The target was a DUF397 domain-containing protein from Nocardia.

Target sequence: MTPTIRPRWTISSHSGGNGGECVEVDLVSDPVRIRDTKFQRNPRNKGKAQPQIAVPANLWPEVCNLAVSMVSRQVSDALSVTIHPDGSATFSGRQATLFYTPAEMDAFAKGVVDGEFDLS

Starting binder: ESLEAFARRVLSEEKSPENRRLLAEGIDLLFRMLRGEISEREYHRQVLEKPYEVRKRLAPVEQYAKANNQ

Here is the predicted structure of the unmutated complex.
């Protein structure tokens, strides 16, 4: 029995629409990587490298818990999570800053609670 | 100030009757979790079903409980 090749990027099953606005996470690589599906939907970004944030695997559970509990924190010297009053969030890394709408964060948090973003 | 008094104060500050009802439900879930009647995962699963405006009000009560539990 050969395991099916998993897609590198995971999105929450709770995302609305066709995955065009969601937190997209690479759980296969170490470090874990986060990117924003909205970036490539903007035609002004055509041809630009998609920004990513690297999250060391040992810090990934903390990042997930911050999203679920709606808590802002400087997770390390290179990584912070800011939850805004409207439920949107900013993830800041060394080389990228990503913004997620309240709906994207809601879907991500629900996915976390369902175990969809657990590391294997 | 006790967790119960803080929770009651947060609840009284919610102006919308529907949101106040939903917030009361969320506070009840929190206390059930603290009593061991439901798990932390189950608590979050149910709370995440509520509107964001309710969850926003509930988050400080949750953090207060963590800081003063215990």

Nothing here was measured in a lab; the structures and binding outcomes are all predictions.

## Trial 1: R41E

The first mutation reversed the charge of Arg41, in the binder's third helix. The starting design could not be placed reliably on the target, so this arginine had no identifiable partners. Predicted affinity decreased. The variant's placement was just as uncertain, leaving no contacts to explain the drop, and the starting sequence remained the working design.

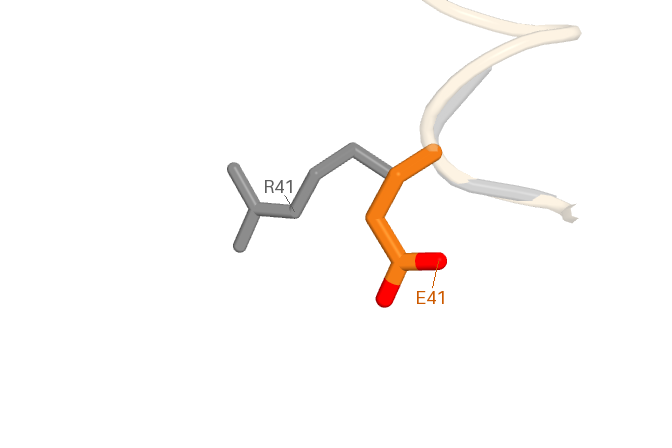
R41E, with the old binder laid onto the new pose, the old side chain gray and the new one orange; target residues, blue in these close-ups, are too distant to appear here. In every panel, a dashed line is a polar contact in that particular model; only those that persist from model to model count as bonds in the text.

## Trial 2: R45K

One turn along the same helix, Arg45, also without assignable contacts, became lysine. Computed binding was essentially unchanged. The swap preserved the positive charge and left the binding mode unresolved, and it was not kept.

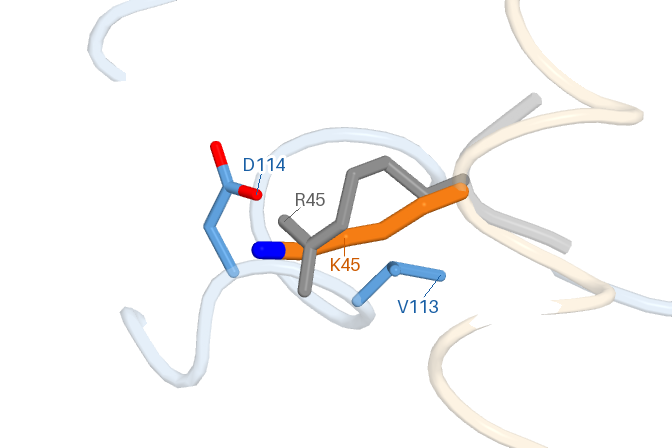
R45K, shown with target residues Val113 and Asp114.

## Trial 3: K56R

The opposite exchange was made in helix 4 at Lys56, whose partners were likewise unknown. This mutation was expected to enhance affinity, and it entered the working design. The binder now had a credible position on the target, with Arg56 just grazing the target's Met70 and Pro85. Such light contact did not by itself explain the gain.

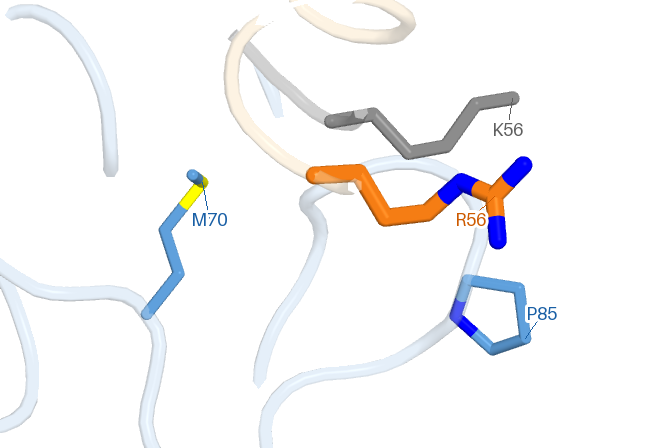
K56R beside the target's Met70 and Pro85.

## Trial 4: H44R

His44 in helix 3, which rested against the target's Val68 and Val113, was replaced by arginine. Computed binding went down, so histidine stayed. Arg44 still met both valines and also reached target Ser69, while binder Glu62 lost its hydrogen bond to that serine. A long, charged side chain may have suited the nonpolar valines poorly or disturbed the neighboring polar contact.

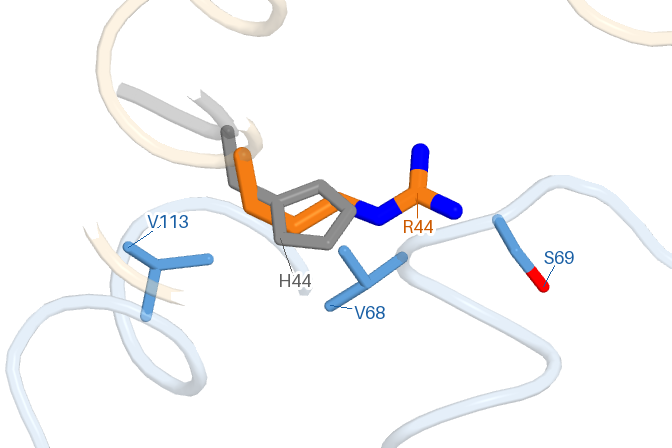
H44R with Val68, Ser69 and Val113 of the target.

## Trial 5: L48D/Y52I

Two binder residues changed together. Leu48 in helix 3 had lain against the target's Ala109, Lys110 and Val113, and Tyr52 in helix 4 against its Met70, Pro85, Asp86 and Gly87. The pair was computed to be strongly unfavorable and was discarded. No dependable binding mode remained. Aspartate would put a charge on a largely nonpolar helical surface, and isoleucine lacks tyrosine's flat ring, but the damage could not be assigned to either alone.

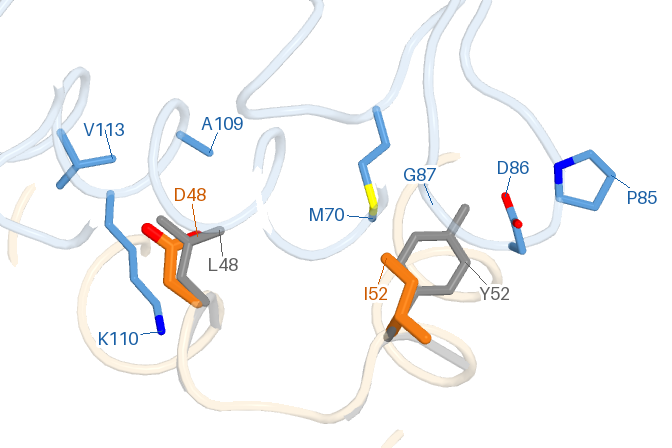
L48D/Y52I laid onto the earlier pose, with target Met70, Pro85, Asp86, Gly87, Ala109, Lys110 and Val113.

## Trial 6: R45S

Binder Arg45, which in the working design only brushed target Val113, was shortened to serine. The variant was predicted to bind more weakly and was set aside. Ser45 made the same marginal contact, so the interface offered no clear explanation. Serine's low helix propensity or the loss of positive charge could have contributed, and either would fit the earlier tolerance of lysine.

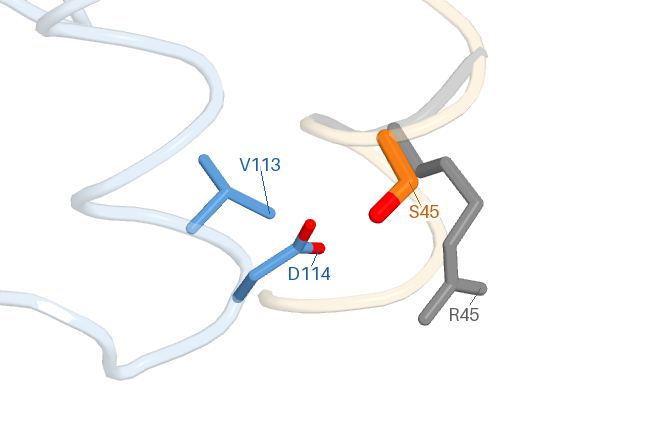
R45S near target Val113 and Asp114.

## Trial 7: Y52E

Here glutamate replaced binder Tyr52, the ring covering the target's Met70 and its Pro85 to Gly87 stretch. Predicted affinity decreased sharply, and tyrosine was retained. The complex could no longer be modelled with confidence. The likely trouble was the loss of a broad packing surface, compounded by a negative charge close to target Asp86.

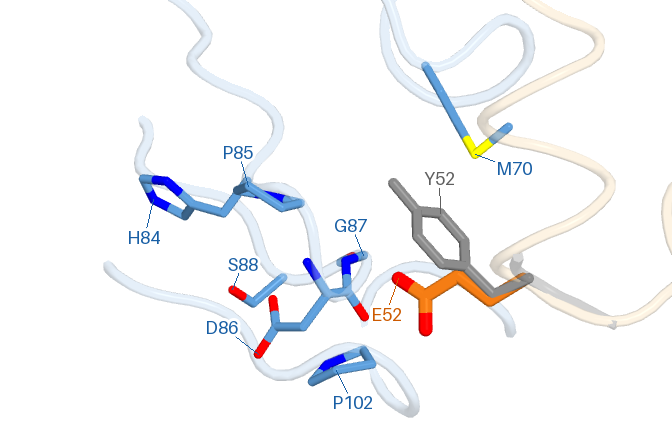
Y52E overlaid on the earlier pose, among target residues including Met70, Pro85, Asp86 and Gly87.

## Trial 8: R55Y

Arg55 in helix 4 leaned on target Met70 and formed a salt bridge with target Asp106. Changing it to tyrosine was expected to reduce affinity greatly, and the working design stayed as it was. The variant had no well-defined position on the target. Arginine offers both a hydrocarbon stem for packing and a charged, hydrogen-bonding tip, a combination that a rigid, neutral ring probably could not reproduce.

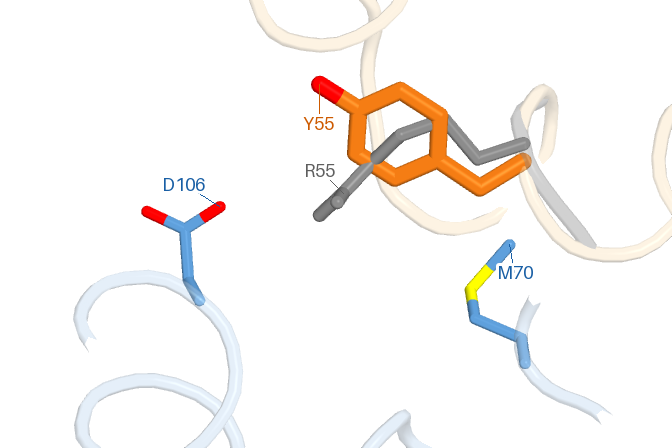
R55Y placed on the earlier pose, next to target Met70 and Asp106.

## Trial 9: Y52F/A59T

Both mutations lay in helix 4. Tyr52, on the target's Met70, Pro85, Asp86 and Gly87, lost its hydroxyl, while Ala59, in glancing contact with target Ser69 and Met70, became threonine. Computed binding went up, and both were carried forward.

Phe52 covered the same patch as tyrosine, and Thr59 made a hydrogen bond to the backbone of Ser69. Elsewhere, binder Arg41 gained packing against target Val113 and a salt bridge with target Asp118, whereas binder His44 slipped off Val113 and binder Glu62 lost its bond to Ser69. Keeping the ring while adding a backbone hydrogen bond plausibly helped, although neither mutation was tested alone.

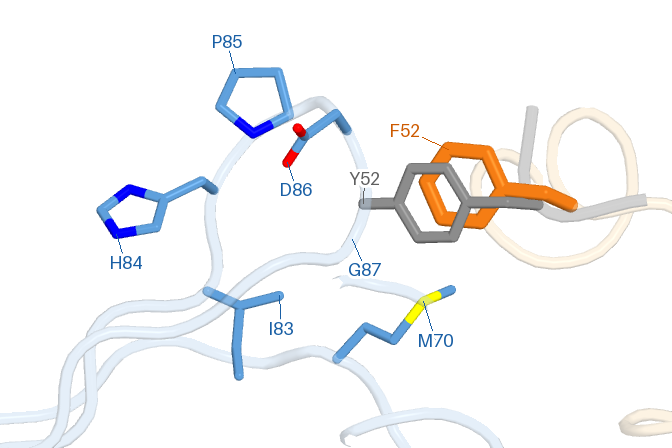
Y52F with the target's Met70 and Ile83 through Gly87.

## Trial 10: R41E

The charge reversal at binder position 41 came up again, now with Arg41 lying on target Val113 and paired with target Asp118. It was computed to be highly unfavorable and was not adopted. The binder lost its reliable placement, consistent with repulsion between glutamate and the aspartate that arginine had attracted.

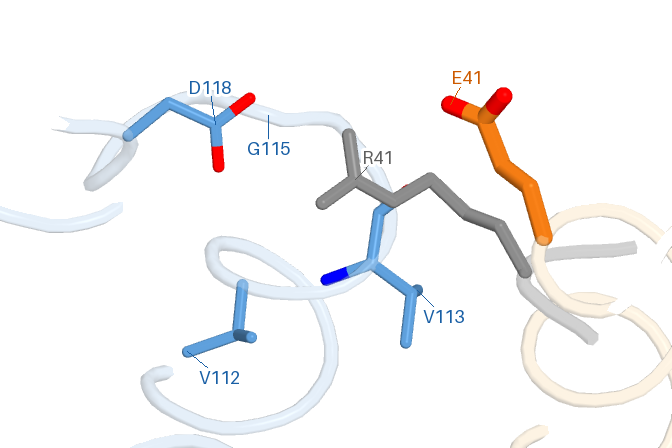
R41E superimposed on the earlier pose, with target Val112, Val113, Gly115 and Asp118.

## Trial 11: R41Y

The same arginine, with its contacts to target Val113 and Asp118, was next exchanged for tyrosine. This variant was predicted to bind far more weakly, so Arg41 remained. Tyr41 preserved the packing against Val113 but could not form the salt bridge. Covering the valine was apparently only part of what this position supplied.

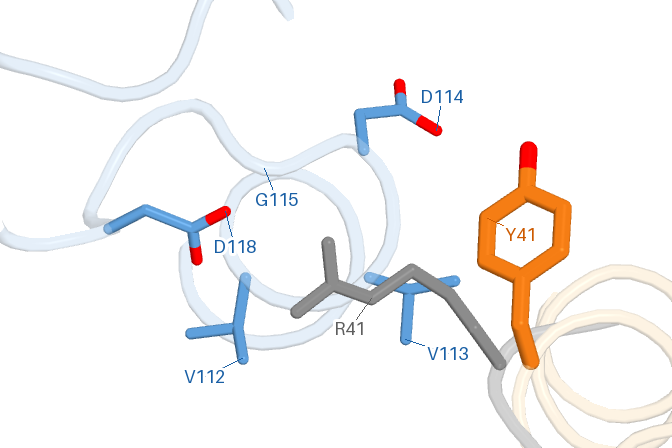
R41Y facing target Val112 through Gly115 and Asp118.

## Trial 12: K50M

Lys50, in the loop between binder helices 3 and 4, had no consistent contact with the target and was changed to methionine. Predicted affinity increased, and Met50 joined the working design. It made no lasting contact either, so the interface did not account for the gain. An indirect effect on the loop linking the two binding helices was one possibility.

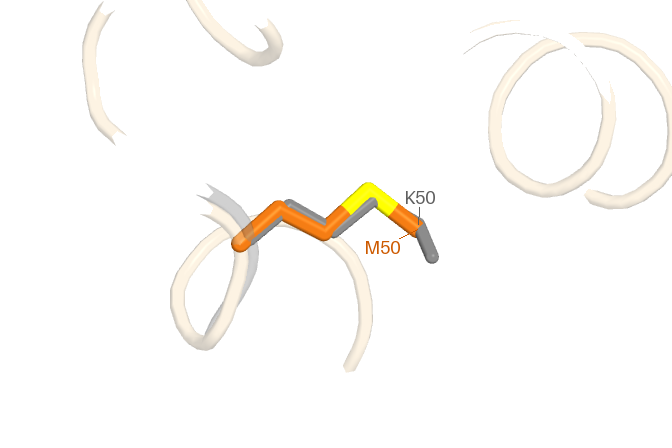
K50M, with no target residue near enough to be drawn.

## Trial 13: H44L/R55E

This trial altered binder His44, then resting on target Val68, along with binder Arg55, which engaged target Met70 and Asp106. Computed binding went down steeply, and neither mutation was kept. No trustworthy arrangement of the complex emerged. Placing glutamate opposite Asp106 was a plausible cause, given the sensitivity of position 55 in trial 8, but a contribution from Leu44 could not be excluded.

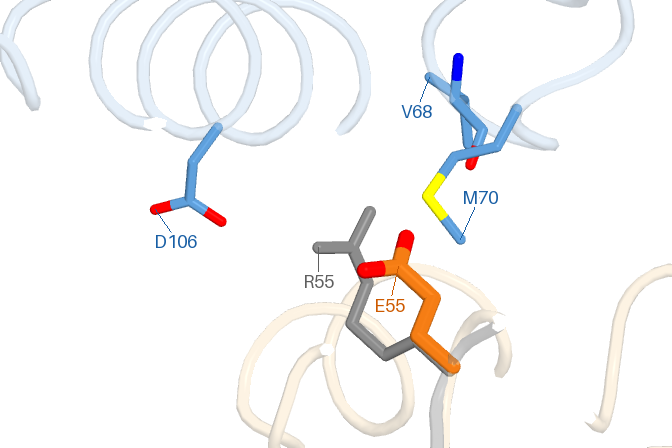
R55E laid onto the earlier pose, beside target Val68, Met70 and Asp106.

## Trial 14: F52N/T59N

Asparagine replaced both Phe52, the binder's ring on target Met70 and Pro85 to Gly87, and Thr59, its link to the backbone of target Ser69. Together they were expected to reduce affinity by a wide margin, and both were dropped.

Asn52 hydrogen-bonded to the backbone of target Asp86, while Asn59 only skimmed Ser69 and Met70. Binder Arg55 and Arg56 gained backbone hydrogen bonds to target Val68 and Pro85, respectively. The new polar contacts apparently did not make up for the lost ring packing and threonine bond, perhaps because polar groups must shed water before they can pair.

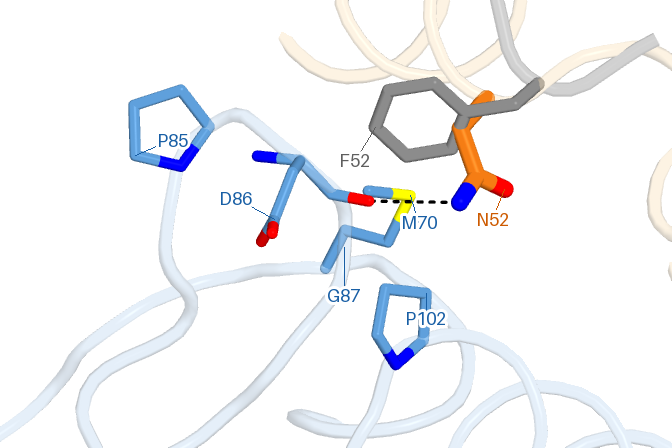
F52N among the target's Met70, Pro85, Asp86, Gly87 and Pro102.

## Trial 15: R41L

Leucine was tried in place of binder Arg41, still the partner of target Val113 and Asp118. Predicted affinity decreased, though less than with glutamate or tyrosine in trials 10 and 11, and arginine stayed. Leu41 held the valine contact without the salt bridge. Taken together, the substitutions suggested that this site preferred a flexible side chain with a positive, hydrogen-bonding end.

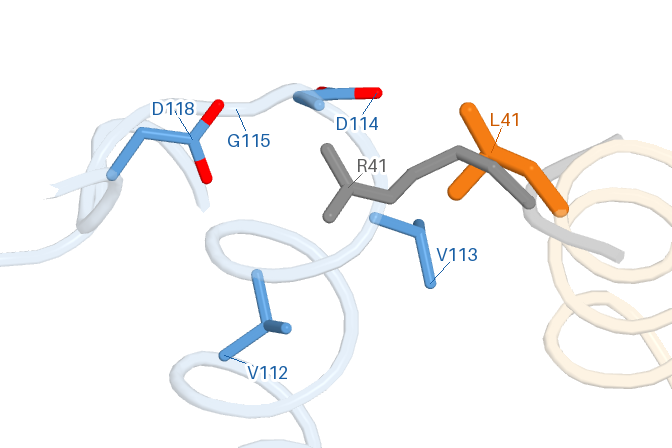
R41L alongside target Val112 through Gly115 and Asp118.

## Trial 16: F52K

Binder Phe52, seated on the target's Met70, Pro85, Asp86 and Gly87, became lysine. The mutation was computed to be very unfavorable and was rejected. Although lysine might in principle have paired with Asp86, the binder no longer docked convincingly. With both charges having fared badly here, the patch seemed to call for a broad, uncharged ring.

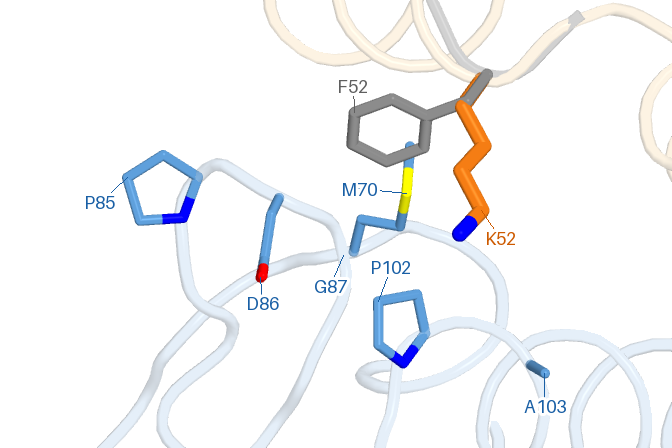
F52K set on the earlier pose, with target Met70, Pro85 through Gly87, Pro102 and Ala103.

## Trial 17: L30F

Leu30 in binder helix 2, which had no persistent target contact, was enlarged to phenylalanine. The variant was predicted to bind more tightly and became the working design.

Phe30 did not engage the target either, but other contacts shifted. Binder Arg41 and Arg55 gave up their salt bridges and hydrogen-bonded to the backbones of target Val113 and Val68, respectively, while binder His44 returned to Val113. The larger residue may have adjusted how the binder's helices sat together. The result also suggested that the arginines' value went beyond those particular salt bridges.

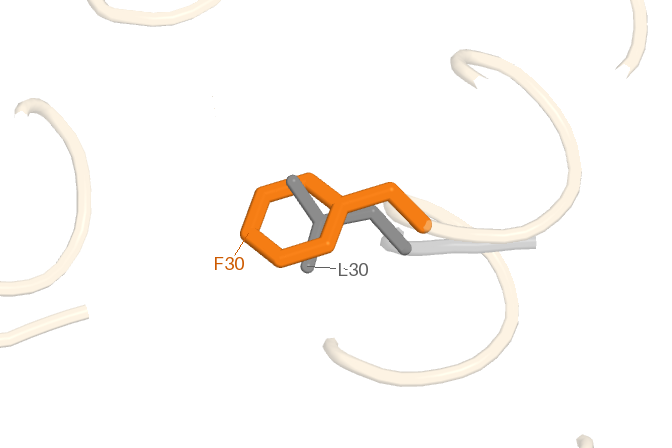
L30F, with no target residue within drawing distance.

## Trial 18: H44A

Binder His44, now against target Val68 and Val113, was trimmed to alanine. Predicted affinity stayed about level, and the working design kept histidine. Ala44 still touched Val113 but no longer reached Val68. The ring therefore seemed dispensable, and arginine's earlier cost more likely came from its added length or charge.

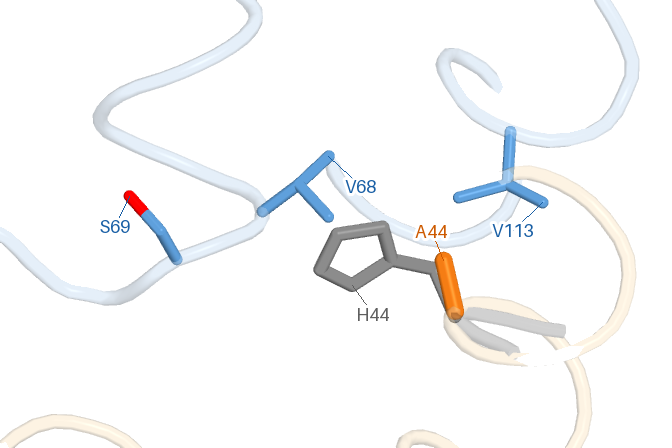
H44A with the target's Val68, Ser69 and Val113.

## The resulting design and what the predictions favor

The best design came from trial 17 and carried L30F/K50M/Y52F/K56R/A59T. It had a confidently modelled interface and was predicted to bind far more tightly than the starting design.

Final sequence: ESLEAFARRVLSEEKSPENRRLLAEGIDLFFRMLRGEISEREYHRQVLEMPFEVRRRLTPVEQYAKANNQ

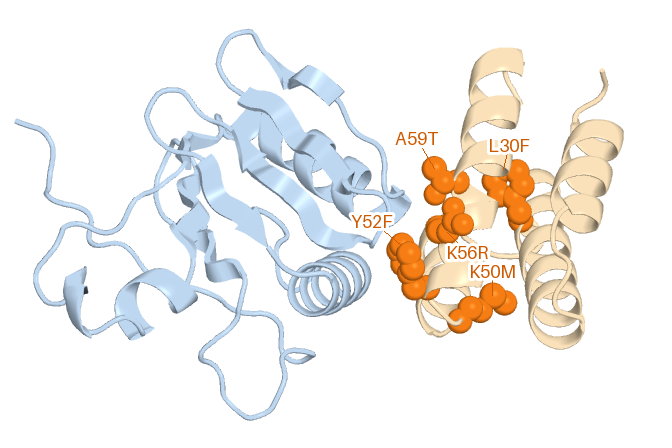
The whole final complex, with the target pale blue, the binder pale orange and the side chains that differ from the start as orange spheres.

The predictions favor a binder that meets this target through helices 3 and 4, combining nonpolar packing with hydrogen bonds to the target's backbone. They favor an aromatic ring at position 52, over target Met70 and Pro85 to Gly87, and arginines at 41 and 55, which can reach either the backbones of target Val113 and Val68 or the nearby Asp118 and Asp106. Leucine at 48, against target Ala109, Lys110 and Val113, and threonine at 59, bonded to target Ser69, also appear well suited, although both positions were varied only in pairs.

Binder position 44 accepts histidine or alanine, and position 45 appears to prefer a long basic residue to serine. Phe30, Met50 and Arg56 each improved computed binding with little or no direct contact, so positions outside the main interface deserve attention too. Two other contacts went untested: binder Gln63 lay against target Val71, and binder Lys66 sat near the similarly charged target Arg73.

The predictions argue against charged residues at 52, acidic or hydrophobic replacements at 41, arginine at 44 and removal of the arginine at 55. They also suggest that extra hydrogen bonds are a poor trade when they come at the expense of the ring at 52 and the threonine at 59.